The target is the FDX-ACB domain of the phenylalanine-tRNA ligase beta subunit from Helicobacter pylori.

Target sequence: SIYPSSVRDLTLIIDENTAFSGIKKALKDAQIPNLSEILPLDIFKESNNSIALSVRCVIHSLEKTLNDEEVNSAVQKALEILEKEFNARLK

Starting antibody Fv, with heavy (HC) and light (LC) chains each numbered sequentially: VH: EVQLVQSGAEVKKPGASVKVSCKASGYTFTYHNIHWVRQAPGQGLEWIGYIFPEDGYTTYARKFQGRVTMTADTSTSTVYMELSSLRSEDTAVYYCARRGGLGIPGFAYWGQGTLVTVSS VL: DVQVTQSPSSLSASVGDRVTITCRSSQSLKHSQFPNYLSWYLHKPGKAPQLLIYEASNRASGVPDRFSGSGSGTDFTLTISSLQPEDFATYYCQQDYYPILTFGQGTKVEIK

The two are predicted to dock like this:
Amino acid sequence: SIYPSSVRDLTLIIDENTAFSGIKKALKDAQIPNLSEILPLDIFKESNNSIALSVRCVIHSLEKTLNDEEVNSAVQKALEILEKEFNARLK
Amino acid sequence: EVQLVQSGAEVKKPGASVKVSCKASGYTFTYHNIHWVRQAPGQGLEWIGYIFPEDGYTTYARKFQGRVTMTADTSTSTVYMELSSLRSEDTAVYYCARRGGLGIPGFAYWGQGTLVTVSS
Amino acid sequence: DVQVTQSPSSLSASVGDRVTITCRSSQSLKHSQFPNYLSWYLHKPGKAPQLLIYEASNRASGVPDRFSGSGSGTDFTLTISSLQPEDFATYYCQQDYYPILTFGQGTKVEIK
């Protein structure tokens, strides 16, 4: 692609038993426009029942350079899904 | 204490393959990517790629796609990096490395390095 | 891929000197809500690289305060305020922005 990607890292407080693979599947199934890839970065134990999970969102269009509002919209949709399906919260 | 312990030096002929191991300890193995970085004699550091042991997800530098395969064995907390179709320019010290964790994105932990020599 | 280029490629200095090394990224590493993903490493022959600075300006654990990092966007600087004998080494910057990570070419700091 000739159009640049945008990167947004999210650190989520989430149940300790959550696997990245479940998150990846949920976001891919949602077919969020312009969200081209979700990369695992790190997990860290936060408390007895929770972890901090860091992921990198890669936002990209094959048709144009995305503006900040379009990038933020994709990230917000991803967050809404993670909050609803996994009870995740931004750290 | 986080430790990454690598397999020993290897001597290979051109066209062969090499598989270097990196055994992790001191942390939850499935929580962190393991990266591979090499340095050829007289050259700088070169990033090869990483693996996420939890699901086996990999990303490779464009230069190595098609020749490198990374795998993880969660039962032994060990990752492997296999490089095929070896050439003399693949002679290098190969390191595994891990990021510092949440809030510390740089490579804070490194293996001791594995010298791979490719010669006729 | 995002490339990072260091300057100078080598330098000679004496113990006690102030040393400055620069790193330039082919694309901005700055975003409105996120830190600059640039790290600095020290590397000596026969040893693994050592992380000095992460996110452009944060010192890693155990790194002496004579090491400092600065910069944003495309231009970054590593400064050693008073060079010590153990600081003669090769220094690398490294961007961790996209799935593909890249190191600079290195800057060799030699004793004068």
């Amino acid at each position: 692609s000739i159009y640049p990607s945008s990167v947004r890292d999210l650190t989520l407080i989430i149940d300790e038993n959550t696997a990245f693979s479940g998150i990846k599947k949920a976001l891919k199934d949602a077919q969020i426009p312009n969200l081209s890839e979700i990369l695992p970065l790190d997990i860290f134990k936060e408390s007895n029942n929770s972890i901090a999970l860091s992921v990198r969102c890669v936002i990209h269009s094959l048709e144009k350079t995305l503006n900040d509002e379009e990038v933020n919209s994709a990230v917000q949709k991803a967050l809404e899904i993670l909050e609803k399906e996994f009870n995740a919260r931004l750290k | 204490e986080v430790q990454l312990v690598q397999s020993g030096a290897e001597v290979k002929k051109p066209g062969a393959s090499v598989k270097v191991s990196c055994k992790a300890s001191g942390y939850t193995f499935t929580y962190h990517n393991i990266h591979w970085v090499r340095q050829a004699p007289g050259q700088g550091l070169e990033w090869i790629g990483y693996i996420f042991p939890e699901d086996g997800y990999t990303t490779y530098a464009r230069k190595f796609q098609g020749r490198v395969t990374m795998t993880a064995d969660t039962s032994t907390s060990t990752v492997y990096m296999e490089l095929s179709s070896l050439r003399s320019e693949d002679t290098a010290v190969y390191y595994c490395a891990r990021r510092g964790g949440l809030g510390i994105p740089g490579f804070a932990y490194w293996g001791q390095g594995t010298l791979v020599t490719v010669s006729s | 891929d995002v490339q990072v280029t260091q300057s100078p490629s080598s330098l000679s200095a004496s113990v006690g000197d102030r040393v400055t090394i620069t790193c330039r990224s082919s694309q901005s590493l700055k975003h409105s809500q996120f830190p600059n993903y640039l790290s600095w490493y020290l590397h000596k022959p026969g040893k693994a690289p050592q992380l000095l600075i992460y996110e452009a300006s944060n010192r890693a654990s155990g790194v002496p305060d004579r090491f400092s990092g600065s910069g944003s966007g495309t231009d970054f600087t590593l400064t050693i305020s008073s060079l010590q004998p153990e600081d003669f080494a090769t220094y690398y910057c490294q961007q961790d922005y996209y799935p593909i990570l890249t190191f600079g070419q290195g800057t060799k700091v030699e004793i004068k």

Every structure and binding effect described here is a computational prediction, not a measurement.

## Step 1: HC Y31V

HC Tyr31 rests against the target's Ile43, and their backbones share a hydrogen bond. With valine there, the design ranks far worse and yields no reliable model of the complex. Valine branches right next to the backbone, which may disturb that pairing.

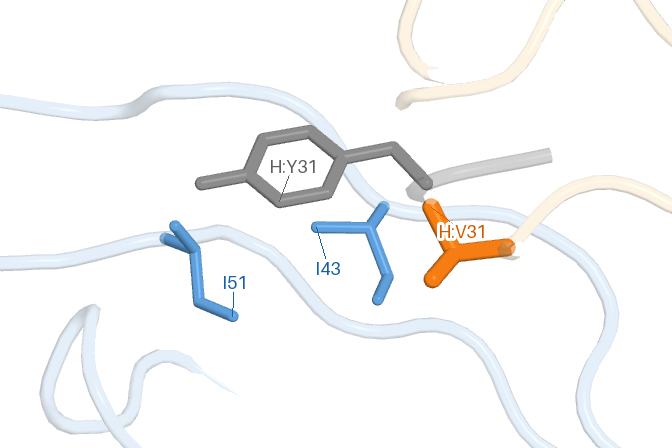
HC Y31V beside target Ile43 and Ile51, with the old side chain gray, the new one orange and target residues blue. Dashes in these pictures mark polar contacts in a single prediction; the text goes by what most predictions agree on, which may be fewer bonds.

## Step 2: LC H31S

LC His31 hydrogen-bonds to target Arg8. Swapping it for serine is predicted to stabilize the complex, making this the best design so far. Serine only grazes target Val7 and Arg8, while neighboring LC Ser32 takes up a hydrogen bond to Arg8. The smaller residue may let the loop settle around the arginine.

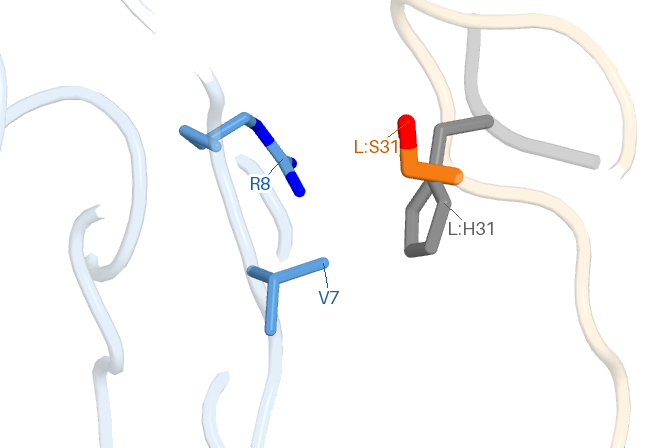
LC H31S beside target Val7 and Arg8.

## Step 3: HC F52Y

HC Phe52 sits against a hydrophobic patch formed by target Phe20, Pro40 and Ile43. Tyrosine adds just a hydroxyl. The predicted effect is strongly negative, and the binder cannot be placed with confidence. A plausible cause is that the patch offers the hydroxyl neither room nor a polar partner.

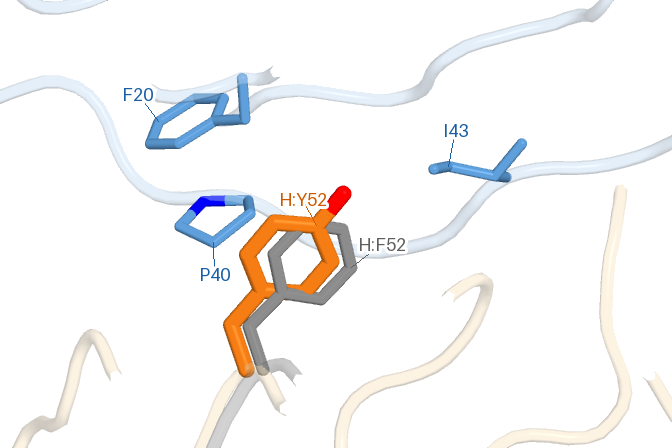
HC F52Y with target Phe20, Pro40 and Ile43.

## Step 4: LC Y37K

Lysine replaces LC Tyr37, which hydrogen-bonds to target Asp9. The variant is predicted to bind more weakly. Lysine forms a salt bridge with Asp9 but also lies near the target's positive Arg56, and repulsion may outweigh the gain. Nearby, LC Gln33 gains a hydrogen bond to target Asn72, while LC Ser32 loses its bond to target Arg8.

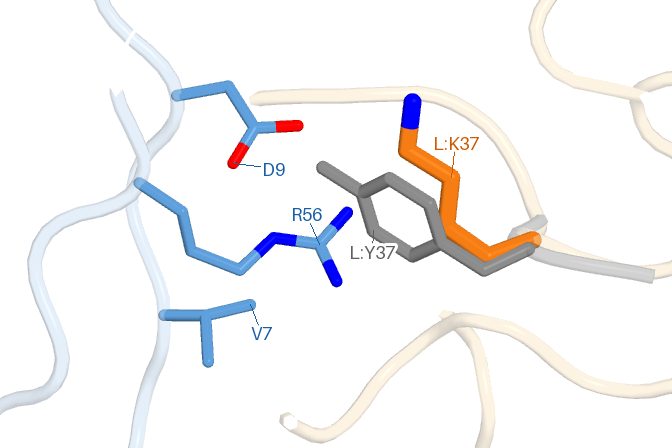
LC Y37K with target Val7, Asp9 and Arg56.

## Step 5: HC L102D + LC D96A

HC Leu102 leans on target Phe44, and LC Asp96 holds target Arg56 through a salt bridge and a backbone hydrogen bond. The double swap ranks worse.

HC Asp102 still touches Phe44 and forms a salt bridge with target Lys91, while LC Ala96 keeps only the backbone bond. Other contacts with target Arg8, Ser21 and Leu39 disappear. Removing a countercharge from Arg56 may be costly, but neither swap is tested alone.

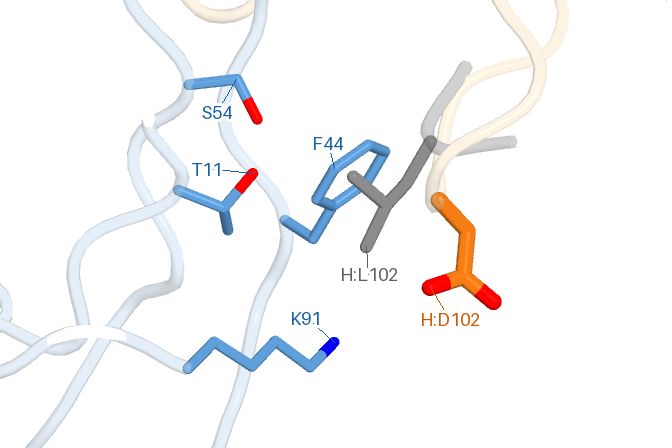
HC L102D with target Thr11, Phe44, Ser54 and Lys91.

## Step 6: HC Y31I

In the best design so far, HC Tyr31 lies along target Ile43, Phe44 and Lys45, with its backbone bonded to Ile43. Isoleucine is predicted to destabilize the complex severely, and no dependable arrangement emerges. It shares valine's branching near the backbone, so it may cause the same problem.

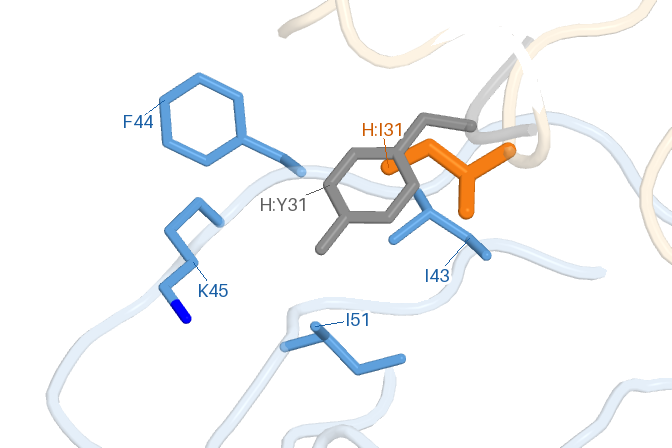
HC Y31I laid onto the earlier design's pose, with target Ile43, Phe44, Lys45 and Ile51.

## Step 7: HC Y31S + HC G101T

Serine replaces the same tyrosine beside target Ile43, and threonine replaces HC Gly101, which brushes target Asp42. Together they rank far worse. With no trustworthy model of the complex, contacts cannot explain the drop, and either swap could be responsible.

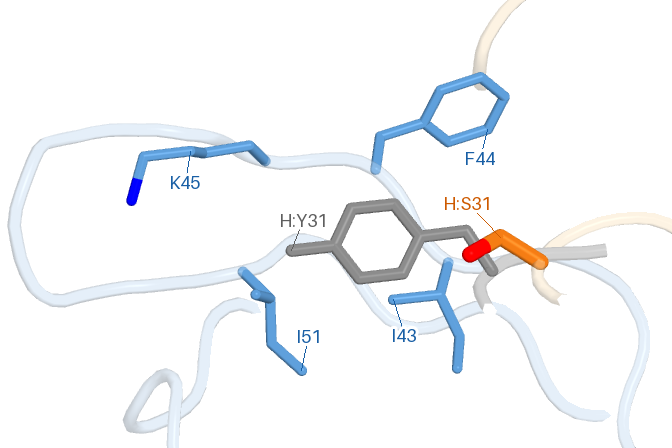
HC Y31S with target Ile43, Phe44, Lys45 and Ile51.

## Step 8: HC E54W

HC Glu54 touches target Ala19 and hydrogen-bonds to the backbone of target Phe20. With tryptophan, the design is predicted to bind far more tightly, and the swap is carried forward.

The indole reaches target Glu16, Thr18, Ile43 and Ile51 and hydrogen-bonds to the Thr18 backbone. HC Asp55 takes over the bond to Phe20, giving up a contact with target Ser21. The likely benefit is that a broad ring covers both isoleucines while the target's backbone still has polar partners.

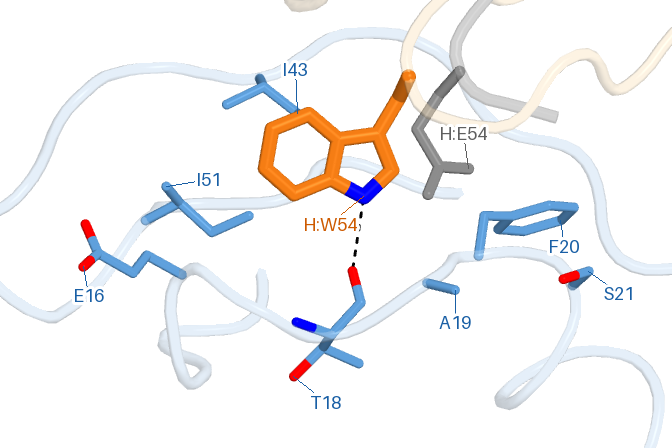
HC E54W with target Glu16, Thr18, Ala19, Phe20, Ile43 and Ile51.

## Step 9: HC Y31F

This swap removes the hydroxyl from HC Tyr31, which lies against target Ile43, Phe44 and Lys45. The predicted effect is neutral, so tyrosine stays. Phenylalanine preserves those contacts and the backbone bond, suggesting that the hydroxyl adds little. Elsewhere, LC Ser32 gains a hydrogen bond to target Asp68, and LC Tyr37 loses touch with target Val7.

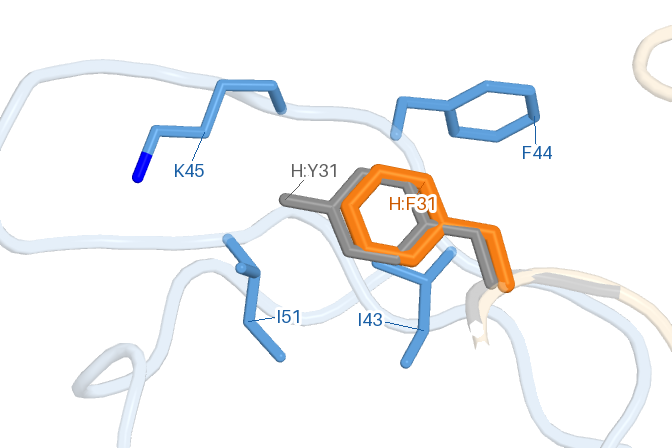
HC Y31F with target Ile43, Phe44, Lys45 and Ile51.

## Step 10: HC Y31D + HC H32Y

HC Tyr31 pairs with the backbone of target Ile43, while HC His32 now only skims target Asp42 and Ile43. Swapping both has a strongly negative predicted effect and leaves the binder's placement uncertain. The new aspartate might be repelled by Asp42, or the new tyrosine might crowd the loop.

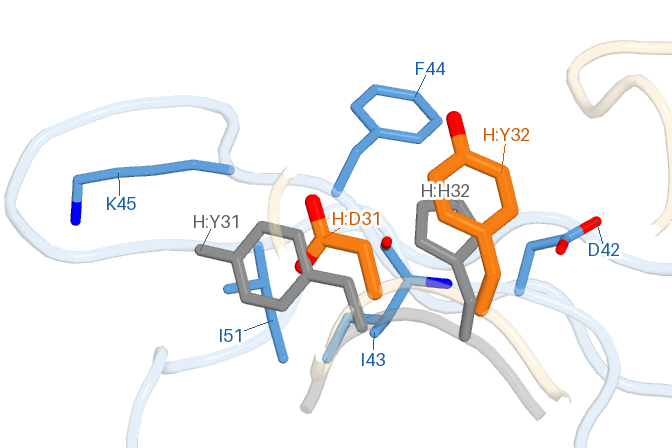
HC Y31D + HC H32Y with target Asp42, Ile43, Phe44, Lys45 and Ile51.

## Step 11: HC L102G + LC I100P

HC Leu102 contacts target Phe44, whereas LC Ile100 has no lasting contact with the target. The pair ranks better, and both swaps join the best design so far.

HC Gly102 makes only glancing contact with target Asp42 and Phe44, and LC Pro100 gains no steady partner, so contacts do not explain the improvement. Glycine's flexibility or proline's rigidity may favor a useful loop shape, but their contributions cannot be separated.

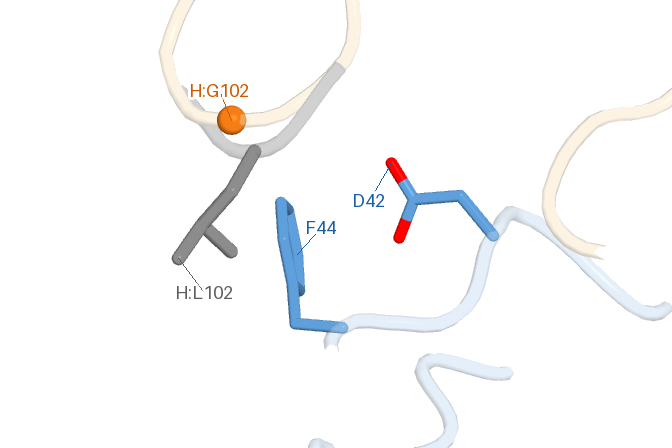
HC L102G with target Asp42 and Phe44.

## Step 12: HC F52M + LC S31Y

HC Phe52 now nestles among target Phe20, Pro40, Ile43 and Leu53, and LC Ser31 just reaches target Val7 and Arg8. The variant carrying both swaps is predicted to bind far more weakly.

Methionine keeps the hydrophobic contacts except for Leu53. LC Tyr31 lies against target Ser6, Arg8 and Val71 and hydrogen-bonds to target Arg8 and Asp68, but LC Ser32 releases Arg8 and LC Phe34 leaves target Asp9. Methionine may fill the patch less well, or tyrosine may displace its neighbors.

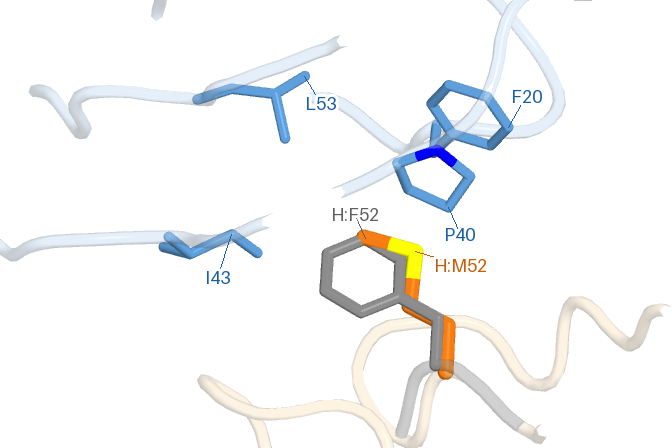
HC F52M with target Phe20, Pro40, Ile43 and Leu53.

## Step 13: HC G101R

Arginine replaces HC Gly101, which lightly touches target Asp42. The design ranks about the same, and glycine stays. Despite the nearby negative charge, arginine finds no steady target partner, perhaps because it points into solvent.

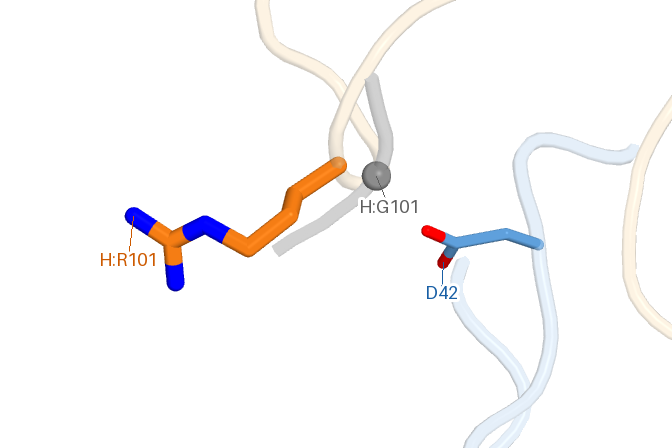
HC G101R with target Asp42.

## Step 14: HC Y31N

Here HC Tyr31 contacts target Ile43 and Lys45. Asparagine leaves predicted binding essentially unchanged and is not carried forward. It keeps the backbone bond and contact with Ile43, although the Lys45 contact goes, as does HC Asn33's bond to the backbone of target Leu41. In this design at least, backbone pairing seems to matter more than an aromatic ring.

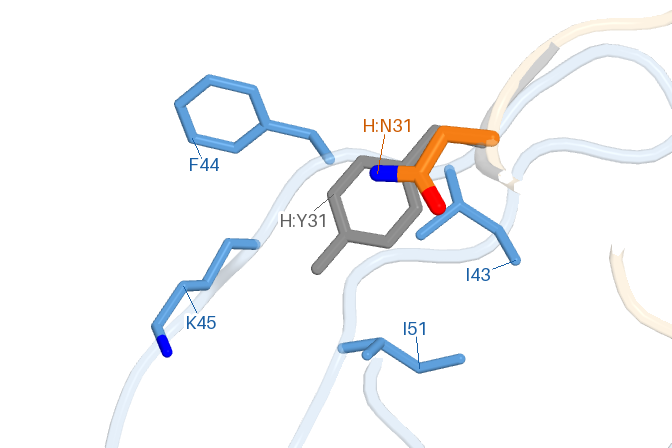
HC Y31N with target Ile43, Phe44, Lys45 and Ile51.

## Step 15: HC Y31N + HC W54E

Asparagine again replaces the tyrosine beside target Ile43, and glutamate replaces HC Trp54, which covers target Glu16, Ile43 and Ile51 and bonds to the Thr18 backbone. The combination is predicted to destabilize the complex.

HC Asn31 stays paired with Ile43. HC Glu54 returns to target Ala19 and Phe20, while HC Asp55 shifts from Phe20 toward target Ser21 and HC Phe52 loses target Leu53. Since Y31N alone is neutral, losing tryptophan is the likely cause.

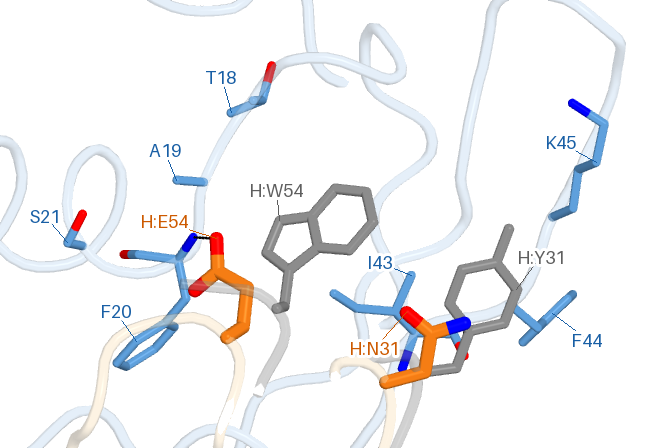
HC Y31N + HC W54E with target Thr18, Ala19, Phe20, Ser21, Ile43 and Lys45.

## What this target wants

The best design overall comes from step 11. It carries HC E54W + HC L102G + LC H31S + LC I100P, has a confidently modelled interface and ranks far better than the start.

Final sequence: VH: EVQLVQSGAEVKKPGASVKVSCKASGYTFTYHNIHWVRQAPGQGLEWIGYIFPWDGYTTYARKFQGRVTMTADTSTSTVYMELSSLRSEDTAVYYCARRGGGGIPGFAYWGQGTLVTVSS VL: DVQVTQSPSSLSASVGDRVTITCRSSQSLKSSQFPNYLSWYLHKPGKAPQLLIYEASNRASGVPDRFSGSGSGTDFTLTISSLQPEDFATYYCQQDYYPPLTFGQGTKVEIK

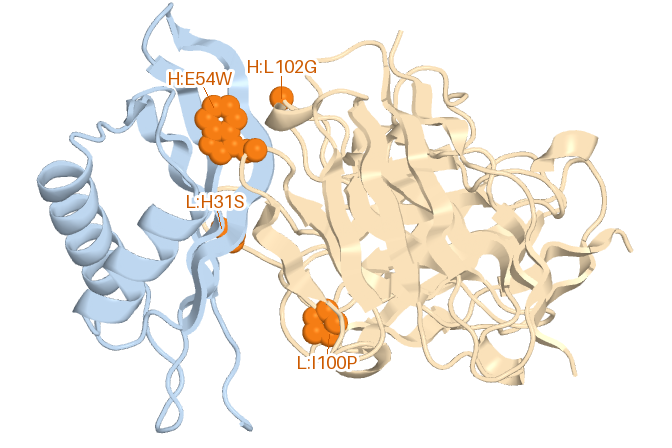
The final complex, with the target pale blue, the binder pale orange and side chains that differ from the start as orange spheres.

The predictions favor aromatic cover for the target's hydrophobic surface: phenylalanine at HC 52 against target Phe20, Pro40, Ile43 and Leu53, and tryptophan at HC 54 reaching target Ile43 and Ile51. Even an added hydroxyl at HC 52 is strongly disfavored.

HC 31 appears to need a residue that preserves backbone pairing with target Ile43. Tyrosine, phenylalanine and asparagine all do, while valine and isoleucine are best avoided. Serine and aspartate appear only in poorly ranked pairs, so their own effects are unclear.

Around the target's charged Arg8, Asp9 and Arg56, the predictions favor a small serine at LC 31, tyrosine over a positive lysine at LC 37 and, less certainly, aspartate at LC 96. Glycine at HC 102 and proline at LC 100 are favored as a pair despite little direct contact. A new salt bridge or hydrogen bond is not enough reason to keep a swap, especially when existing contacts are lost along with it.